The binder covers a stretch of β-sheet and a neighboring loop on the single-stranded DNA-binding protein of Corynebacterium. The strands present aromatic side chains with charged and polar ones around them, and the loop is rich in proline. The binder is a helical miniprotein of 70 residues that lays its first two helices across this surface. All structures and binding effects described here are predictions, and none has been measured.

Target sequence: MLPKTEINGNAVADWQEGVTNNGTGYINGRVACNKNRRNQSDGSWETVAAFFVNVTWWNPPQGVTLPRKGDRVQTYGELSTQQFEDKTGAHRTSSQLTAAFVRTFPKQDKPKPQGGWEQQGRAAQQSAWNAQPDDDEPPF

Starting binder sequence: SEGELYTKTDLFDFYAEMQKRALEKSPEVQQRINELFLKKLDQLEAQGGKLTYAEFQEAKEEMERIAEEQ

In the starting model, binder residues Phe12, Tyr15, Phe37 and Leu41 gather around the target's Phe101. Salt bridges join the binder's Lys8, Asp13 and Asp42 to the target's Glu6, Lys4 and Arg103, respectively, and the binder also reaches the target loop at Asn59, Pro61 and Gln62. Each round makes a substitution in the template, meaning the best design so far, and is judged against it.

## Round 1: Thr9Ala

Thr9Ala, in the binder's first helix, is computed to be unfavorable. The threonine only grazes the target's Tyr76, and alanine makes no lasting contact with the target. Trimming away the hydroxyl and methyl groups probably leaves the edge of that ring less covered, which suggests that even a marginal contact can contribute.

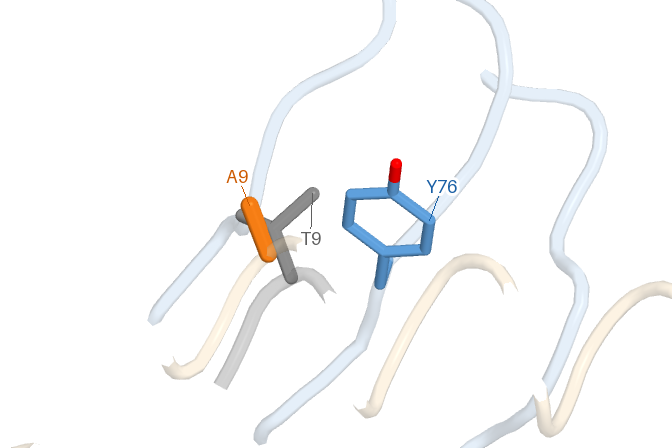
Thr9Ala near the target's Tyr76, with the old side chain in gray, the new one in orange and target residues in blue. Dashes in these pictures mark polar contacts in a single prediction; some don't hold up in repeat predictions, and the text doesn't count them.

## Round 2: Phe37Met

Replacing Phe37 in the second helix, Phe37Met, is computed to be strongly unfavorable. The phenylalanine rests against the target's Phe101, whereas the methionine variant cannot be placed on the target with confidence. Methionine is hydrophobic too, but it is flexible and has no flat face. The likely lesson is that this position needs the shape of a ring as well as a nonpolar surface.

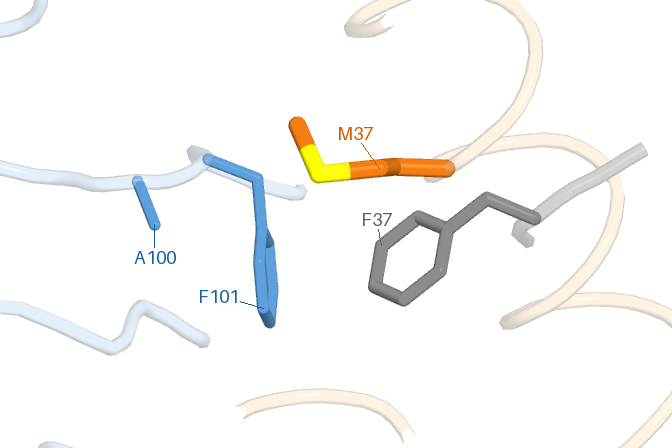
Phe37Met beside the target's Ala100 and Phe101.

## Round 3: Phe12Leu

The computed effect of Phe12Leu is unfavorable. From the first helix, Phe12 lies against the target's Glu6, Tyr76 and Phe101. With leucine the binding arrangement becomes uncertain, so no new contacts can be described. A shorter, branched side chain may be unable to span the same patch.

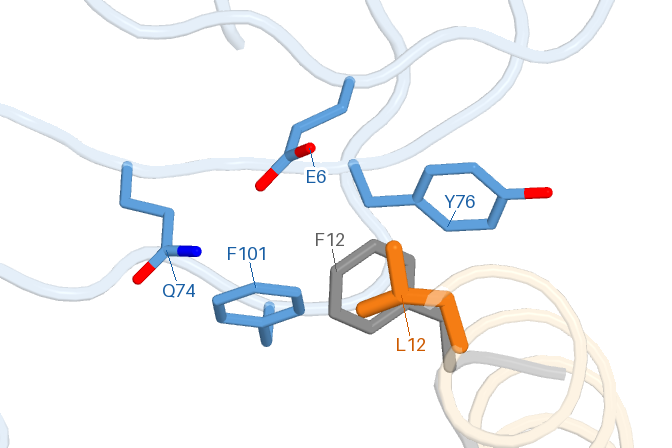
Phe12Leu with the target's Glu6, Gln74, Tyr76 and Phe101.

## Round 4: Glu45Ile

Glu45Ile, late in the second helix, comes out of the computation as unfavorable. The glutamate has mixed surroundings: it hydrogen-bonds to the target's Gln74 but lies near the like charge of the target's Glu6. Isoleucine removes both the bond and the potential repulsion, and it finds no contact of its own. A hydrophobic group may simply be a poor match for this polar rim.

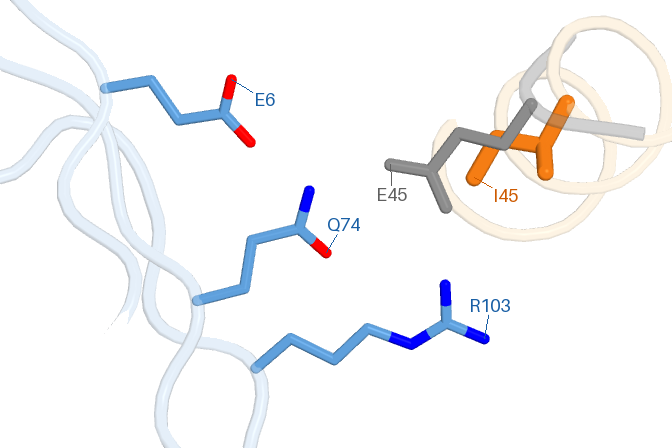
Glu45Ile near the target's Glu6, Gln74 and Arg103.

## Round 5: Lys8Glu

The charge reversal Lys8Glu is computed to be roughly neutral. Lys8, in the first helix, forms a salt bridge with the target's Glu6, while the new glutamate has no stable partner on the target. The binder also adopts a different pose, so the result is not a clean test of what the salt bridge is worth. The template keeps its lysine.

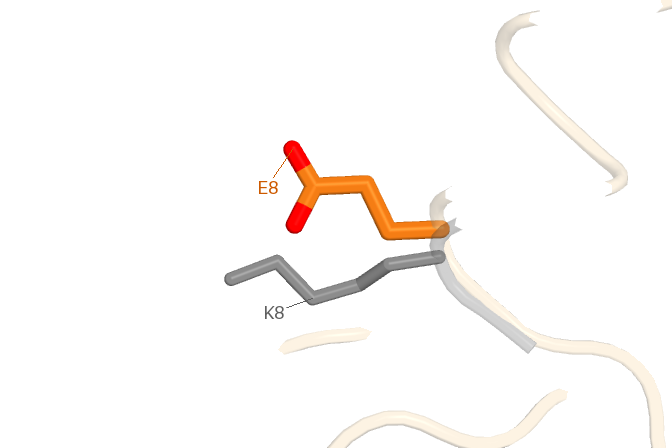
Lys8Glu, with the old binder laid onto the new pose and no target residue near enough to be drawn.

## Round 6: Phe12Ser

Phe12Ser is computed to be highly unfavorable. The ring that lies against the target's Glu6, Tyr76 and Phe101 gives way to a small polar group, and again no reliable pose emerges. The penalty exceeds that for leucine, consistent with leucine retaining some of the nonpolar bulk and serine almost none.

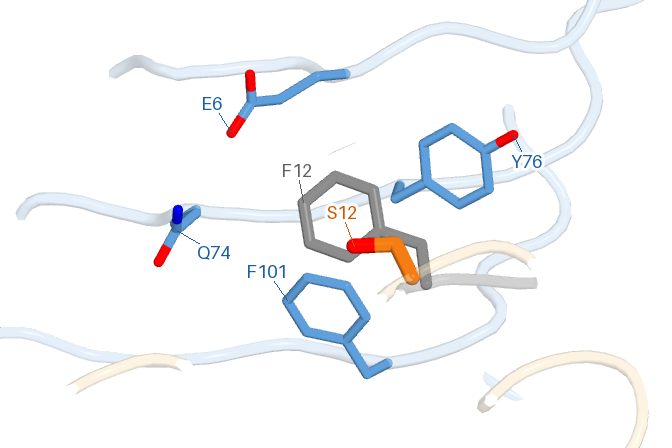
Phe12Ser with the target's Glu6, Gln74, Tyr76 and Phe101.

## Round 7: Gln19His

At the far end of the first helix, Gln19His is computed to be strongly favorable. Glutamine leans on the target's Trp57. Histidine engages the loop instead, hydrogen-bonding to the backbone of the target's Asn59 and resting against Pro61. An imidazole offers both a polar nitrogen and a flat face, which plausibly suits a loop where exposed backbone lies close to a proline ring. The His19 design becomes the template.

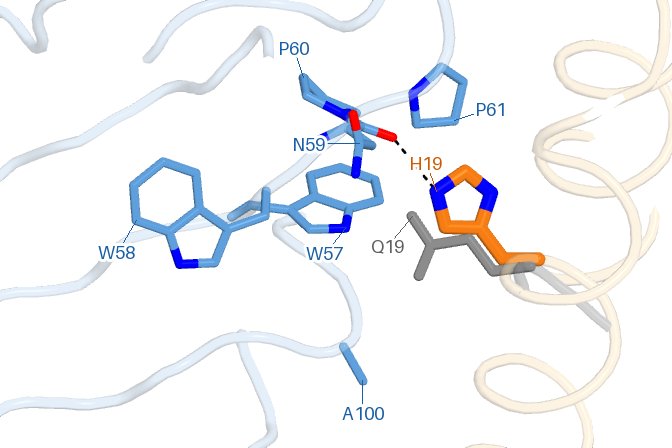
Gln19His beside the target's Trp57, Asn59, Pro61 and their neighbors.

## Round 8: Thr9Ala

On the His19 template, Thr9Ala is computed to be very unfavorable. Here the threonine sits firmly against the target's Tyr76, a contact that alanine does not maintain. The binder's Asp13 also stops packing against Tyr76, and a new contact between binder Gln30 and target Pro61 evidently does not compensate. The loss is larger than in round 1, perhaps because the threonine now has a fuller contact to give up. The cost of a substitution can depend on the design that receives it.

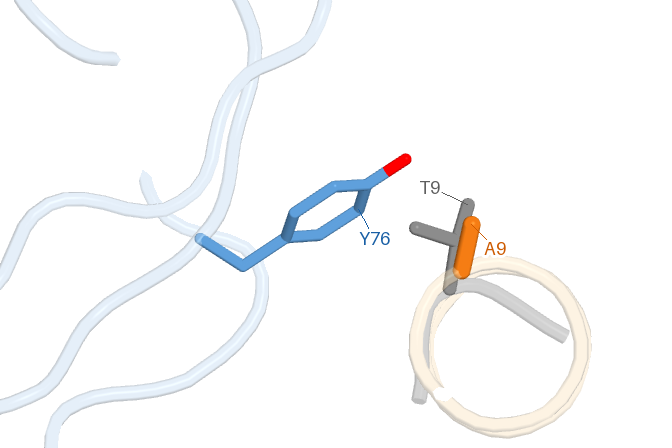
Thr9Ala in the His19 template, next to the target's Tyr76.

## Round 9: Asn34Tyr

For Asn34Tyr, in the second helix, the computed effect is favorable. Asparagine touches only the target's Pro61. Tyrosine keeps that contact, extends to Trp57 and Val64, and hydrogen-bonds to the backbone of Val102. The ring appears to fill a nonpolar space between the target's loop and sheet while the side chain also finds a polar partner. Tyr34 is carried forward alongside His19 in the new template.

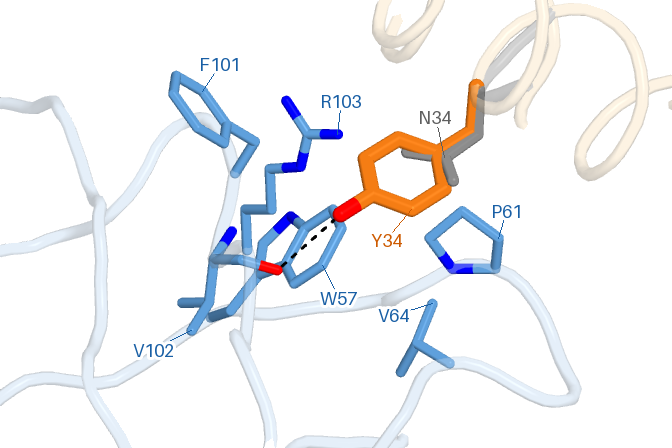
Asn34Tyr among the target's Trp57, Pro61, Val64 and Val102.

## Round 10: Gln57Arg

Gln57Arg, in the binder's third helix, is computed to make little difference. Neither glutamine nor arginine holds a contact with the target, so the added positive charge presumably has nothing there to act on. The template is unchanged.

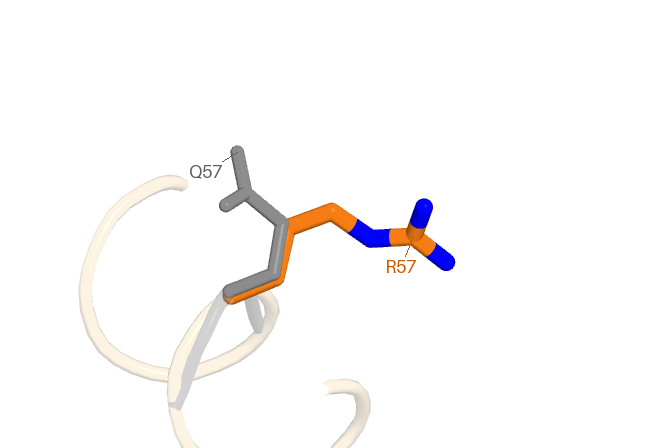
Gln57Arg in the binder, with no target residue close enough to appear.

## Round 11: Asp13Trp

The computation finds Asp13Trp unfavorable. In the first helix, the aspartate forms a salt bridge with the target's Lys4 and both hydrogen-bonds to and packs against Tyr76. Tryptophan merely lies against Lys4. Its large ring seems a poor exchange for a compact carboxylate that matches both the lysine's charge and the tyrosine's hydroxyl.

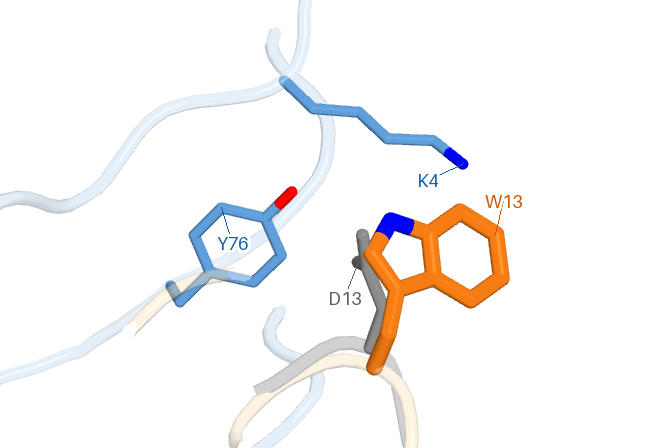
Asp13Trp beside the target's Lys4 and Tyr76.

## Round 12: Ala16Leu

Ala16Leu, also in the first helix, is computed to be sharply unfavorable. Alanine just brushes the target's Ala100, while leucine reaches Lys4 and Tyr76. The binder's Tyr15 and His19 gain contacts with Ala100 as well, including a hydrogen bond from Tyr15 to its backbone.

However, His19 loses its hold on the target's Asn59 and Pro61, and Asp13 no longer packs against Tyr76. The extra bulk probably shifts the helix on the sheet, so that the new contacts come at the expense of better ones.

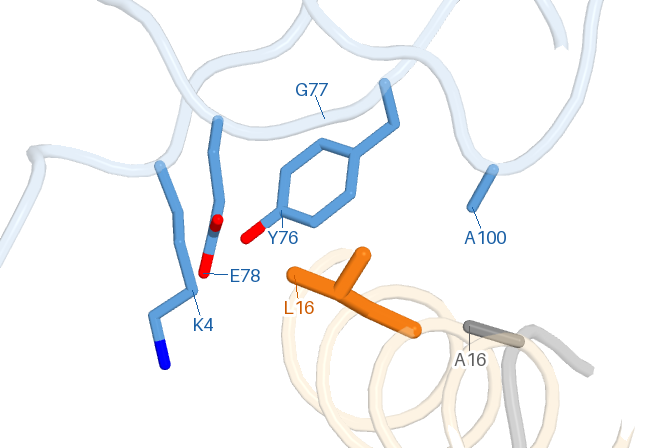
Ala16Leu near the target's Lys4, Tyr76, Glu78 and Ala100.

## Round 13: Pro27Thr

Pro27Thr, at the start of the second helix, is computed to be about neutral. Proline and threonine both rest against the target's Gln62, so this contact does not appear to require the proline ring. With nothing gained, the template retains Pro27.

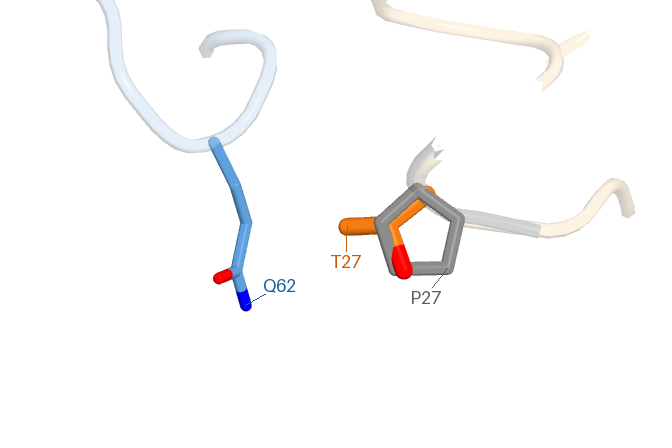
Pro27Thr next to the target's Gln62.

## Round 14: Phe12Leu

Made in the template that carries His19 and Tyr34, Phe12Leu is computed to be strongly unfavorable. This time the contacts can be read: leucine still meets the target's Tyr76 and Phe101 but no longer reaches Glu6. The binder's Tyr34 picks up a contact with Phe101, while Asp13 loses its packing against Tyr76. Together with rounds 3 and 6, this suggests that the full breadth of the phenyl ring helps seat the first helix.

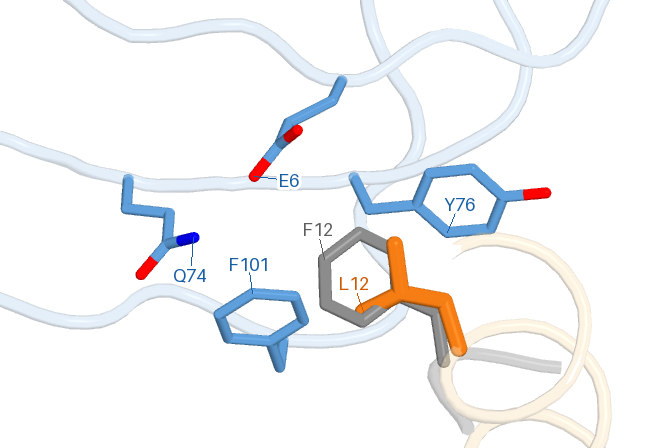
Phe12Leu in the His19 and Tyr34 template, with the target's Glu6, Gln74, Tyr76 and Phe101.

## Round 15: Ala16Val

Ala16Val has a large unfavorable computed effect. Valine makes only glancing contact with the target's Tyr76 and Ala100, adding little to alanine's light touch on Ala100. Meanwhile binder Asp13 stops packing against Tyr76, and His19 comes away from the target's Pro61. Even this modest increase in size seems to disturb the neighbors, and valine's weaker preference for helices may add to the cost.

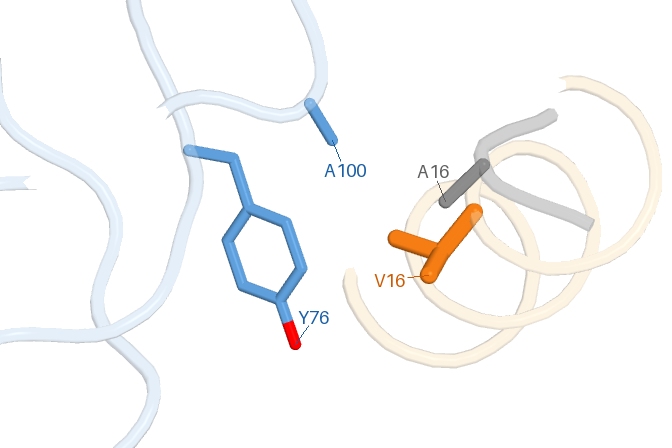
Ala16Val beside the target's Tyr76 and Ala100.

## Round 16: Ala16Ile

Ala16Ile is computed to be heavily unfavorable. Isoleucine presses against the target's Tyr76 and Ala100 more fully than alanine does, but the binder loses the packing of Asp13 on Tyr76 and of Tyr15 on Phe101. Leucine, valine and isoleucine all disrupt that same Asp13 contact. Since leucine is comfortable in helices, size is the likelier common cause: the helix apparently needs to lie close to the sheet here.

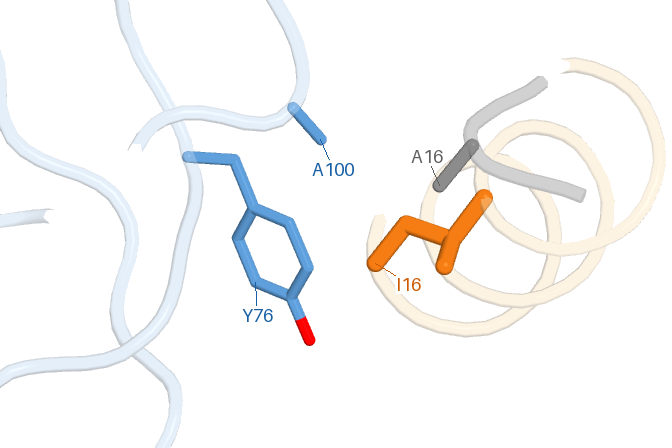
Ala16Ile beside the target's Tyr76 and Ala100.

## Round 17: Glu45Asp

Computed binding is essentially unchanged by Glu45Asp. The shorter aspartate gives up the hydrogen bond to the target's Gln74 and no longer sits close to Glu6, leaving it without a persistent contact. Isoleucine lost the same interactions in round 4 and was unfavorable, so the contacts alone do not explain the difference. Polar character may matter more than that particular bond, though the two were tested on different templates. Glu45 stays.

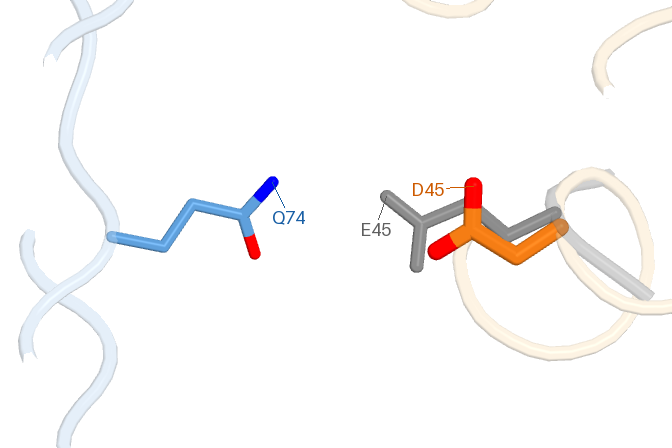
Glu45Asp near the target's Gln74.

## The resulting design

The best design is the template from round 9, carrying Gln19His + Asn34Tyr. It is computed to be far more favorable than the starting binder, and its interface is modelled with confidence. Each substitution was introduced separately, and each improved the predicted binding.

Final binder sequence: SEGELYTKTDLFDFYAEMHKRALEKSPEVQQRIYELFLKKLDQLEAQGGKLTYAEFQEAKEEMERIAEEQ

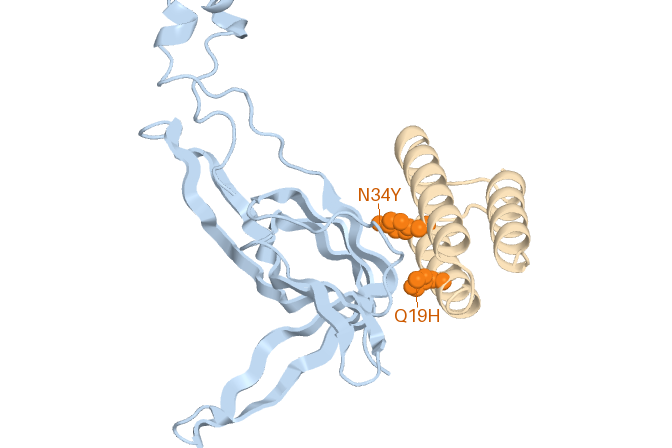
The final complex, with the target in pale blue, the binder in pale orange and the substituted His19 and Tyr34 side chains as orange spheres.

## What this target wants from a binder

On the sheet, the predictions favor aromatic rings at binder positions 12 and 37, with Phe12 spanning the target's Glu6, Tyr76 and Phe101, and Phe37 meeting Phe101. Around Tyr76 they favor a close fit, made of threonine at 9, aspartate at 13 paired with the target's Lys4, and a small alanine at 16.

Toward the loop, they favor rings that can also hydrogen-bond to the target's backbone. His19 does this at Asn59 while resting on Pro61, and Tyr34 does it at Val102 while contacting Trp57, Pro61 and Val64. The salt bridge from binder Asp42 to target Arg103 is present in both the starting and final models, but its value is untested. Binder positions 8, 27 and 57 tolerate the changes tried, although the change at 8 alters the pose, and position 45 accepts either acidic residue.

The predictions argue against nonaromatic replacements at 12 or 37, trimming Thr9, a bulky ring at 13, larger hydrophobic residues at 16 and isoleucine at 45. On this surface, added bulk is favored where it fills available space and leaves the neighboring contacts intact.